# An antibody Fv against the strands and acidic loop of an RNase H domain

A glutamate on a short loop between two strands marked the site, offering a binder both a charged side chain and a backbone open to hydrogen bonding. It belonged to the target, an RNase H type-1 domain-containing protein from unclassified Candidatus Omnitrophota. All structures and binding outcomes described here were computed rather than measured.

Target sequence: MIKVFIDGASGGNPGKAGIGYLIYKGEDLIKKRSFYLGITTNNFAEYMALIFSLIEVLNLKEETCCVYSDSELLCEQINGNYKVRNKNLYPLYILSKHLISFFKQFKINYISRDKNKEADRLAKGIIKDRG

Starting antibody Fv: VH: QVQLVQSGAEVKKPGSSVKVSCKASGYDPALLSISWVRQAPGQGLEYLGIIEFVFGTANYNEKFKGRVTITADKSTSTAYMELSSLRSEDTAVYYCARLPYMPALPSLSEAVWGQGTMVTVSS VL: DVVMTQSPLSLPVTLGQPASISCRSSQSVVNVEGISRLYWFQQRPGQSPRRLIYEASNRDSGVPDRFSGSGSGTDFTLKISRVEAEDVGVYYCMQALNNRYTFGQGTKLEIK

Predicted starting complex, target first:
């Protein structure tokens, strides 16, 4: 089973933005990545963290994926509990749902920020490096 | 805050099966995993397998392939370990534990052990 | 399977003296991210085991600083700088590479 911890960060809304994610196979960390996104919003960065990481997991040819995020909005929108009204987020939402459809089993879970510190460090670290 | 409480001691005959329970408290089932380890009298620790609660995914030590089944009930936060075709050498204390497995998440990496369950296999 | 070999298996030590326990693996226990998947546990008489060291060299919370772990690749060491009476018990190394855990045989530490 693949576990993914994701975070998107922005230095303003909009501001300098980055993503970070960690991919575990079982208990083993098999990948950690970060990417600078340029100037965008925090919610845009959160969606990009999901999208980038899902592409990476699909490339590993794994059929079962569990994602952990400290963004309640992302988790609730992906789970279908919140409507996506923002025109800049809607295409990312559609892409995310399309990528998720390739998995036999998928779940996205909300976790508190204190349980997601390493993904947060990666996202913020890439912003600082580009400053 | 996290506790692992196991079912009581059992006495079994050779060829039968045993099922040990391990109830976790103070935990989010989406993040919960439970490992099983045994210790024969006067001997060392031996890993049996792990269960991840989110999808009920188990991984096993190959030594026990076909004899051990590990399951989980998310609604009660309880893991189960069943060992079949019991032999006298299966006499041991059986532990459930949260072994360290995700170091990037220190709050989830606290090691916690159950109190152990003595299983005695005798004629 | 990765075989873990501890030495010595029996370690009598005088109170206040140092102790050293070796753990060797049959192959590298370093994962693709460069993390040593090596752990040390202490089991006091009549108790469940307790983790002392994670990822070869990191002490768990509440573990006295007289305990230290070192090593990389296939060779690892647990050291106790000054043995105290409460340190009596059995010490195990464990490797956790590829979600397949194996323990060493254990080292019984006794006060002589």
């Amino acid at each position: 089973m693949i576990k993914v911890f994701i975070d998107g960060a922005s230095g303003g809304n909009p501001g300098k933005a980055g993503i970070g994610y960690l991919i575990y196979k079982g208990e083993d960390l098999i990948k950690k990545r970060s990417f600078y996104l340029g100037i965008t919003t925090n919610n845009f960065a959160e969606y990009m963290a999901l999208i980038f990481s899902l592409i990476e997991v699909l490339n590993l040819k794994e059929e079962t994926c569990c994602v952990y995020s400290d963004s309640e909005l992302l988790c609730e929108q992906i789970n279908g509990n919140y409507k996506v009204r923002n025109k800049n987020l809607y295409p990312l939402y559609i892409l995310s749902k399309h990528l998720i459809s390739f998995f036999k089993q998928f779940k996205i879970n909300y976790i508190s920020r204190d349980k997601n510190k390493e993904a947060d460090r990666l996202a913020k670290g890439i912003i600082k490096d580009r400053g | 805050q996290v506790q692992l409480v196991q079912s009581g001691a059992e006495v079994k005959k050779p060829g039968s099966s045993v099922k040990v329970s391990c109830k976790a408290s103070g935990y989010d089932p989406a993040l919960l995993s439970i490992s099983w380890v045994r210790q024969a009298p006067g001997q060392g620790l031996e890993y049996l397998g792990i269960i991840e609660f989110v999808f009920g995914t188990a991984n096993y030590n190959e030594k026990f392939k076909g004899r051990v089944t590990i399951t989980a009930d998310k609604s009660t936060s309880t893991a189960y370990m069943e060992l079949s075709s019991l032999r006298s050498e299966d006499t041991a204390v059986y532990y459930c534990a949260r072994l360290p497995y995700m170091p990037a998440l220190p709050s989830l990496s606290e090691a916690v052990w159950g109190q152990g369950t003595m299983v005695t296999v005798s004629s | 399977d990765v075989v873990m070999t501890q030495s010595p298996l029996s370690l009598p030590v005088t109170l206040g003296q140092p102790a050293s326990i070796s753990c060797r693996s049959s192959q590298s226990v370093v994962n693709v991210e460069g993390i040593s998947r090596l752990y040390w546990f202490q089991q006091r008489p009549g108790q469940s085991p307790r983790r002392l060291i994670y990822e070869a060299s990191n002490r768990d919370s509440g573990v006295p600083d007289r305990f230290s772990g070192s090593g990389s690749g296939t060779d690892f060491t647990l050291k106790i700088s000054r043995v105290e009476a409460e340190d009596v018990g059995v010490y195990y190394c464990m490797q956790a590479l590829n979600n397949r855990y194996t323990f060493g045989q254990g080292t019984k530490l006794e006060i002589k």

Numbering ran sequentially along each chain, with no antibody scheme applied. Binder residues are labelled heavy or light, and all others belong to the target. Each variant was made from the reference, the best design up to that point, and compared with it.

## The heavy-chain loops

The first variant carried heavy p.Leu108Glu in CDR-H3, where the leucine had no lasting contact with the target. It was predicted to bind more avidly than the starting design and became the reference. The glutamate lay against target Lys115 and formed a salt bridge, suggesting that an idle position had gained a complementary charge.

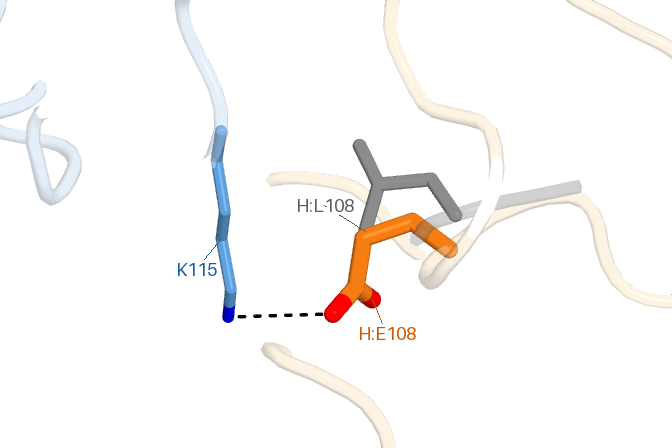
Heavy p.Leu108Glu beside target Lys115, with the old side chain in gray, the new one in orange and the target in blue. Only one of the repeated predictions is pictured each time, with dashes for its possible hydrogen bonds; some don't hold up in repeat predictions, and the text doesn't count them.

Heavy p.Asp28Gly + p.Leu31Met + p.Ser107Ile altered CDR-H1 and CDR-H3. Heavy Leu31 had rested on target Phe5 and Tyr68, while heavy Asp28 grazed Ile111 and Lys115, and heavy Ser107 grazed Lys115. In the model, the combination strongly disfavored complex formation, and it was discarded. No reliable pose emerged. Disturbed aromatic packing or a more flexible loop was plausible, but no single mutation could be blamed.

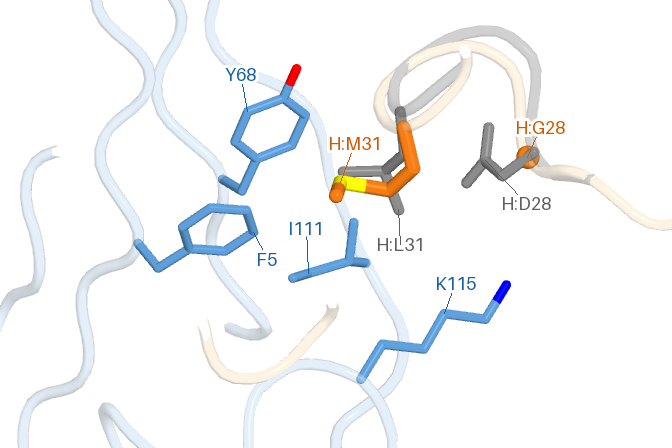
Heavy p.Asp28Gly + p.Leu31Met, overlaid on the reference pose, with target Phe5, Tyr68, Ile111 and Lys115.

Heavy p.Val54Leu lengthened a CDR-H2 side chain that touched target Met1 and Cys66. With leucine present, the binder's hold was predicted to loosen, so valine stayed. Leucine kept Cys66 but traded Met1 for Lys107. Elsewhere, heavy Ala30 left Asn109 and light Tyr101 lost its hydrogen bond to Glu27, as though the added bulk had shifted the Fv.

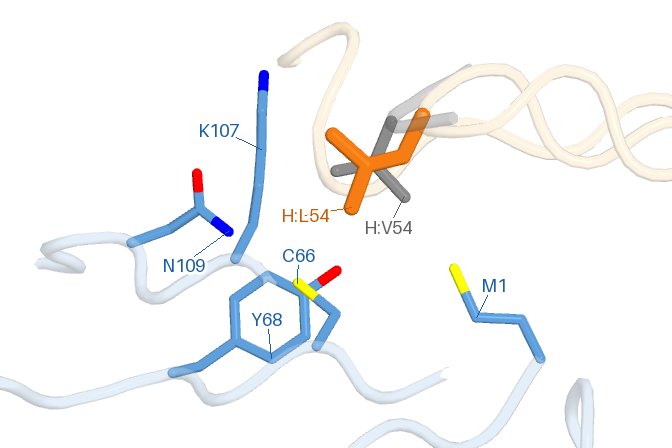
Heavy p.Val54Leu among target Met1, Cys66, Tyr68, Lys107 and Asn109.

Heavy p.Leu31Asp + p.Ile50Leu replaced the leucine on target Phe5 and Tyr68, along with a CDR-H2 isoleucine that only brushed Glu27. The computed verdict was severe impairment, and the reference stood. The variant could not be placed with confidence. Burying a carboxylate against aromatic rings was a likely cost, although the two mutations were not separated.

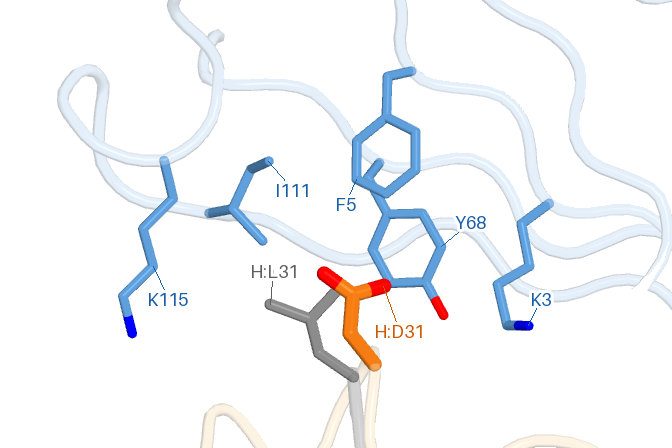
Heavy p.Leu31Asp, overlaid on the reference pose, near target Lys3, Phe5, Tyr68 and Ile111.

## CDR-L1 and CDR-H3 around target Leu29

Light p.Glu33Gln removed the charge from a CDR-L1 residue lying along target Leu29, Ile30 and Lys31. This variant was expected to bind less avidly than the reference and was dropped. Glutamine touched Asp28 and hydrogen-bonded to the Leu29 backbone. Target Glu27 changed partners, gaining light Asn31 and heavy Pro103 while losing heavy Ser33 and heavy Pro100. The new contacts apparently did not repay those surrendered.

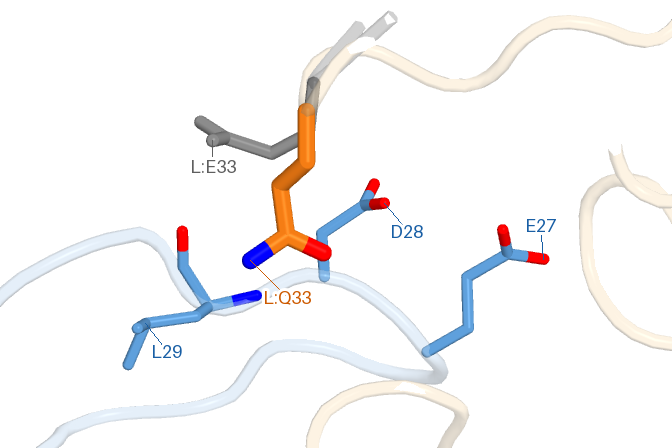
Light p.Glu33Gln with target Glu27, Asp28 and Leu29, the reference overlaid on the variant's pose.

Heavy p.Ala104Leu enlarged a CDR-H3 residue that touched target Tyr24 and hydrogen-bonded to it through its own backbone. The mutation was predicted to favor complex formation and was carried forward. Leucine reached Leu22, Leu29 and Glu118, while heavy Pro103 took over the bond to Tyr24 and also met Leu29. Greater burial of nonpolar surface probably explained the gain.

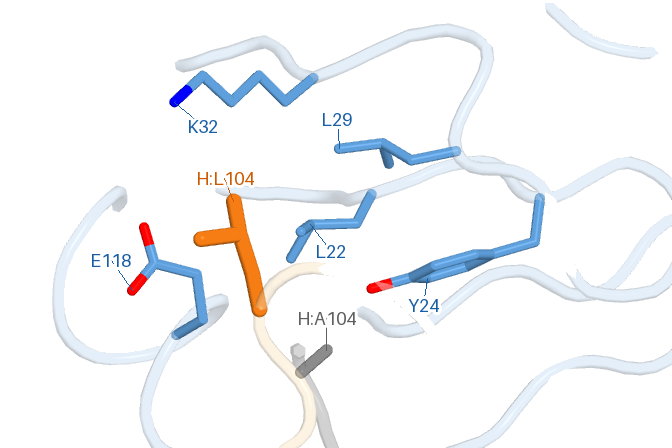
Heavy p.Ala104Leu among target Leu22, Tyr24, Leu29 and Glu118.

Heavy p.Pro103Ile then replaced that neighboring proline, which lay against target Tyr24 and Leu29. With isoleucine present, the modelled hold loosened greatly, and the variant was set aside. The backbone bond to Tyr24 survived, but both packing contacts disappeared, and heavy Leu104 also lost Leu29. The rigid proline ring may have been positioning this version of the loop.

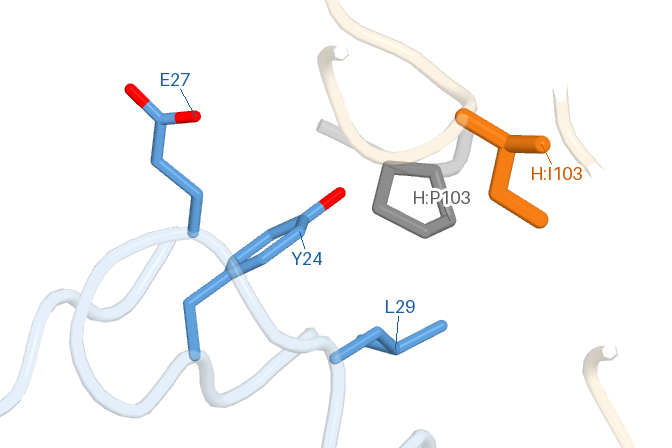
Heavy p.Pro103Ile near target Tyr24, Glu27 and Leu29.

## The target's strands and their margins

Heavy p.Phe55Tyr + p.Pro103Arg + p.Leu105Ile spanned CDR-H2 and CDR-H3. Heavy Phe55 had nestled among target Met1, Thr64, Gln105, Phe106 and Lys107; heavy Pro103 had touched Tyr24 and Leu29, and heavy Leu105 had touched Phe5 and Tyr24. The predicted verdict was a large impairment, and none of the three was kept.

The new tyrosine hydrogen-bonded to the backbones of target Ile2, Cys65 and Cys66 but left Phe106 and Lys107. The isoleucine retained Phe5, the arginine found no stable partner, and heavy Leu104 again lost Leu29. Lost packing may have outweighed the added hydrogen bonds, though each mutation's share remained unknown.

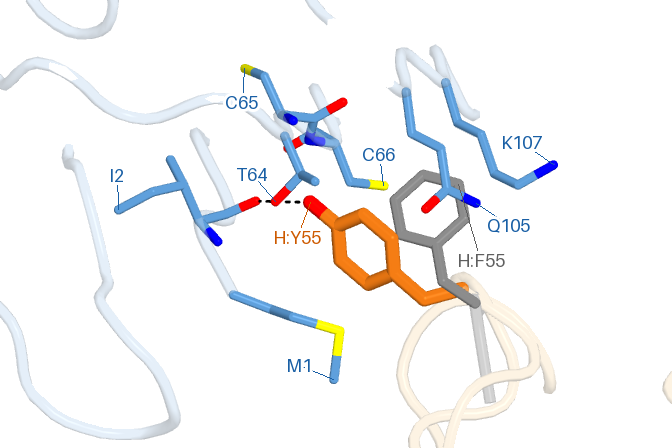
Heavy p.Phe55Tyr with target Met1, Ile2, Thr64, Cys65, Cys66, Gln105 and Lys107.

Heavy p.Leu31Arg changed only the CDR-H1 leucine on target Phe5 and Tyr68. This variant was predicted to bind far less avidly than the reference and was rejected. It yielded no dependable pose, like the variants containing methionine or aspartate here. The simplest inference was that this aromatic patch suited a compact, branched, nonpolar side chain.

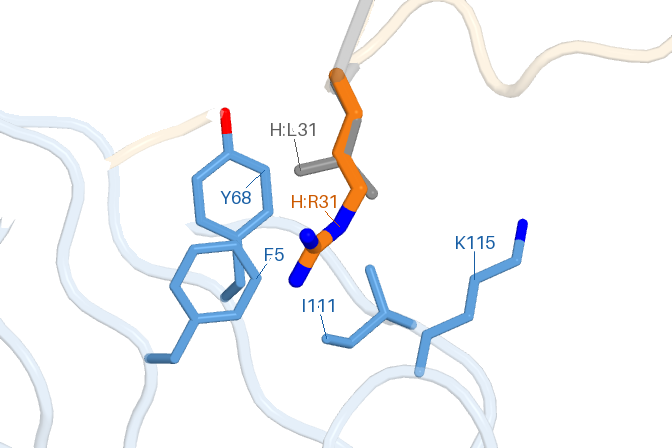
Heavy p.Leu31Arg, overlaid on the reference pose, with target Phe5, Tyr68, Ile111 and Lys115.

The next variant combined heavy p.Pro100Val + p.Leu104Ala with light p.Glu33Ile. In CDR-H3, heavy Pro100 had touched target Glu27, and heavy Leu104 had reached Leu22, Leu29 and Glu118; light Glu33 had lain along Leu29, Ile30 and Lys31. By the calculation, the set favored complex formation, and it became the reference.

Heavy Val100 kept Glu27, and light Ile33 covered Leu29 and Ile30, a plausible hydrophobic match. The restored heavy Ala104 touched Phe5 and Tyr24 and reclaimed the backbone bond from heavy Pro103. Heavy Arg98 also gained a salt bridge to Glu27, and heavy Leu31 reached Ile111. Since leucine alone had earlier outperformed alanine at heavy position 104, the reversion could not be assumed to have helped.

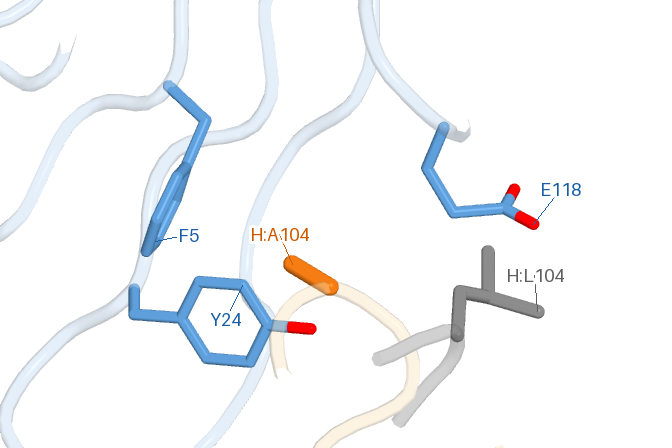
Heavy p.Leu104Ala with target Phe5, Tyr24 and Glu118, the earlier binder overlaid on the variant's pose.

Heavy p.Thr57Glu put a charge on a CDR-H2 position that scarcely reached target Met1. With glutamate present, the predicted hold stayed about the same, and threonine was retained. The glutamate merely skimmed Met1, Thr64 and Gln105, although heavy Val54 gained a backbone hydrogen bond to Lys107. The position seemed too peripheral to matter much.

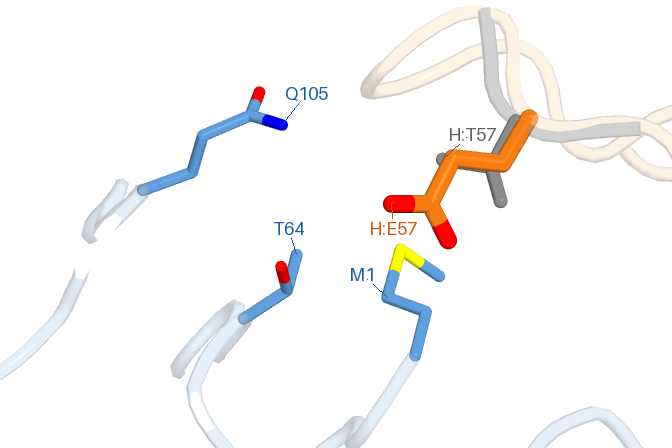
Heavy p.Thr57Glu near target Met1, Thr64 and Gln105.

Heavy p.Pro103Ile + p.Leu105Ile changed both neighbors of heavy Ala104. The proline now touched only target Tyr24, and the leucine only Phe5. The computed verdict was improvement, and the pair entered the reference. Heavy Ile103 made a backbone hydrogen bond to Tyr24 and leaned on Glu118, heavy Ile105 kept Phe5, and heavy Ala104 added Leu22, although the heavy Arg98 salt bridge was lost.

Both mutations had appeared in much poorer variants when heavy position 104 held leucine. The smaller alanine may have left room for them, but their pairing and the other intervening mutations could also have contributed.

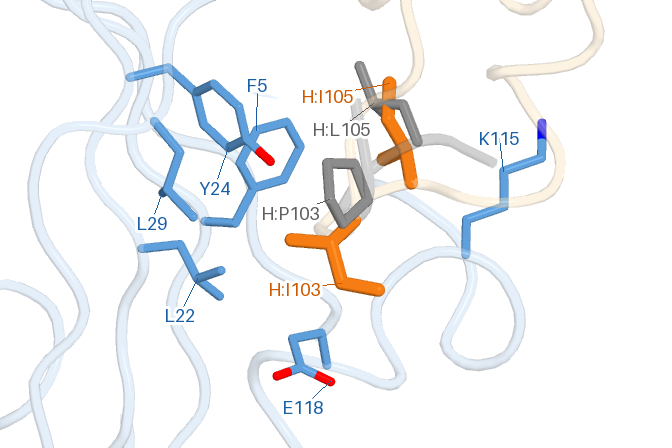
Heavy p.Pro103Ile + p.Leu105Ile among target Phe5, Leu22, Tyr24, Leu29, Lys115 and Glu118.

## The light chain at the acidic loop

Light p.Asn99Gly removed a CDR-L3 side chain that touched target Gly26 and hydrogen-bonded to the backbones of Lys25 and Glu27. The variant was expected to bind about as avidly as the reference, which was left unchanged. Glycine made no persistent contact, so the contacts did not explain the tolerance. Perhaps bonds to water were nearly as favorable as those lost.

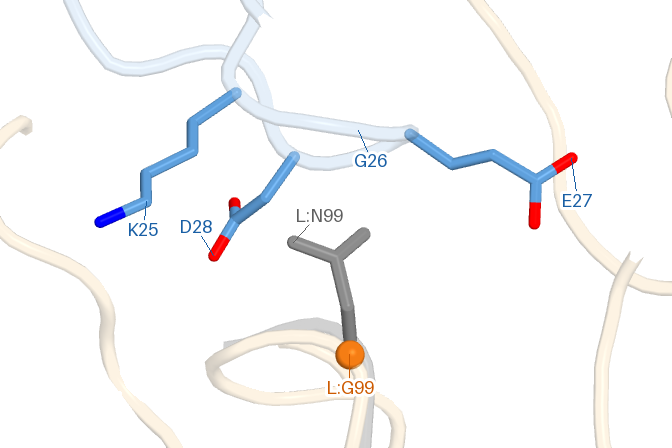
Light p.Asn99Gly beside target Lys25, Gly26, Glu27 and Asp28.

Light p.Ile33Leu + p.Tyr101Leu replaced the isoleucine on target Leu29 and Ile30 and a CDR-L3 tyrosine hydrogen-bonded to Glu27. The pair was predicted to leave complex formation essentially unaffected and was not adopted. Light Leu33 kept both contacts and added Lys31, whereas light Leu101 had no regular partner. Either the tyrosine's bond was worth little or the two changes offset each other.

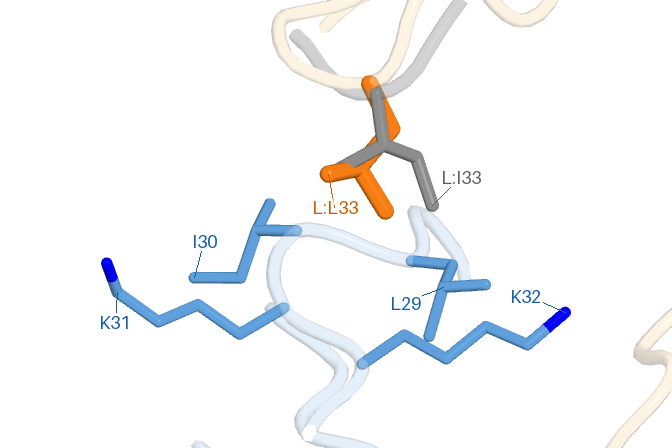
Light p.Ile33Leu along target Leu29, Ile30, Lys31 and Lys32.

## The interface as a whole

The best design carried heavy p.Pro100Val + p.Pro103Ile + p.Leu105Ile + p.Leu108Glu and light p.Glu33Ile. Its interface was modelled with confidence, and its predicted binding was far better than that of the starting Fv.

Final design: VH: QVQLVQSGAEVKKPGSSVKVSCKASGYDPALLSISWVRQAPGQGLEYLGIIEFVFGTANYNEKFKGRVTITADKSTSTAYMELSSLRSEDTAVYYCARLVYMIAIPSESEAVWGQGTMVTVSS VL: DVVMTQSPLSLPVTLGQPASISCRSSQSVVNVIGISRLYWFQQRPGQSPRRLIYEASNRDSGVPDRFSGSGSGTDFTLKISRVEAEDVGVYYCMQALNNRYTFGQGTKLEIK

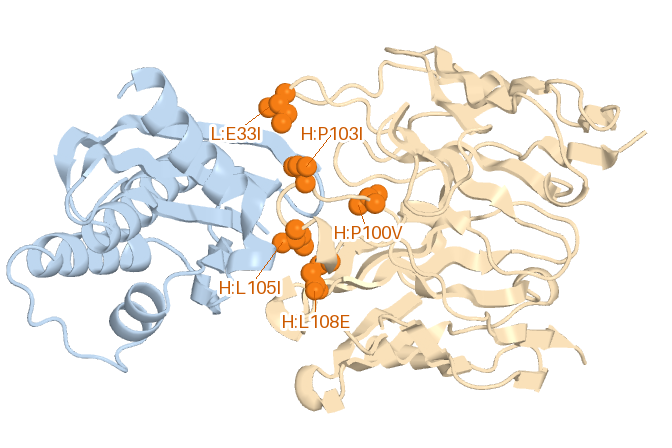
The whole final complex, with the target in pale blue, the binder in pale orange and side chains that differ from the start as orange spheres.

The predictions favored closely fitted nonpolar side chains across the target's strands: heavy Leu31 on Phe5 and Tyr68, heavy Val54 on Met1 and Cys66, and, on less direct evidence, heavy Phe55 between Met1 and Lys107. In CDR-H3 they favored heavy Val100 beside Glu27 and heavy Ile103, Ala104 and Ile105 over Phe5, Leu22 and Tyr24, choices supported only in combination. An acid at heavy position 108, facing Lys115, helped on its own. Light position 33 accommodated isoleucine or leucine against Leu29 and Ile30, while the hydrogen bonds from light Asn99, and possibly light Tyr101, appeared dispensable.

The predictions argued against charge at heavy position 31, the longer leucine at heavy position 54 and glutamine at light position 33. They also disfavored replacing heavy Pro103 while heavy Leu104 was present, suggesting that the residues of the CDR-H3 tip were best chosen together.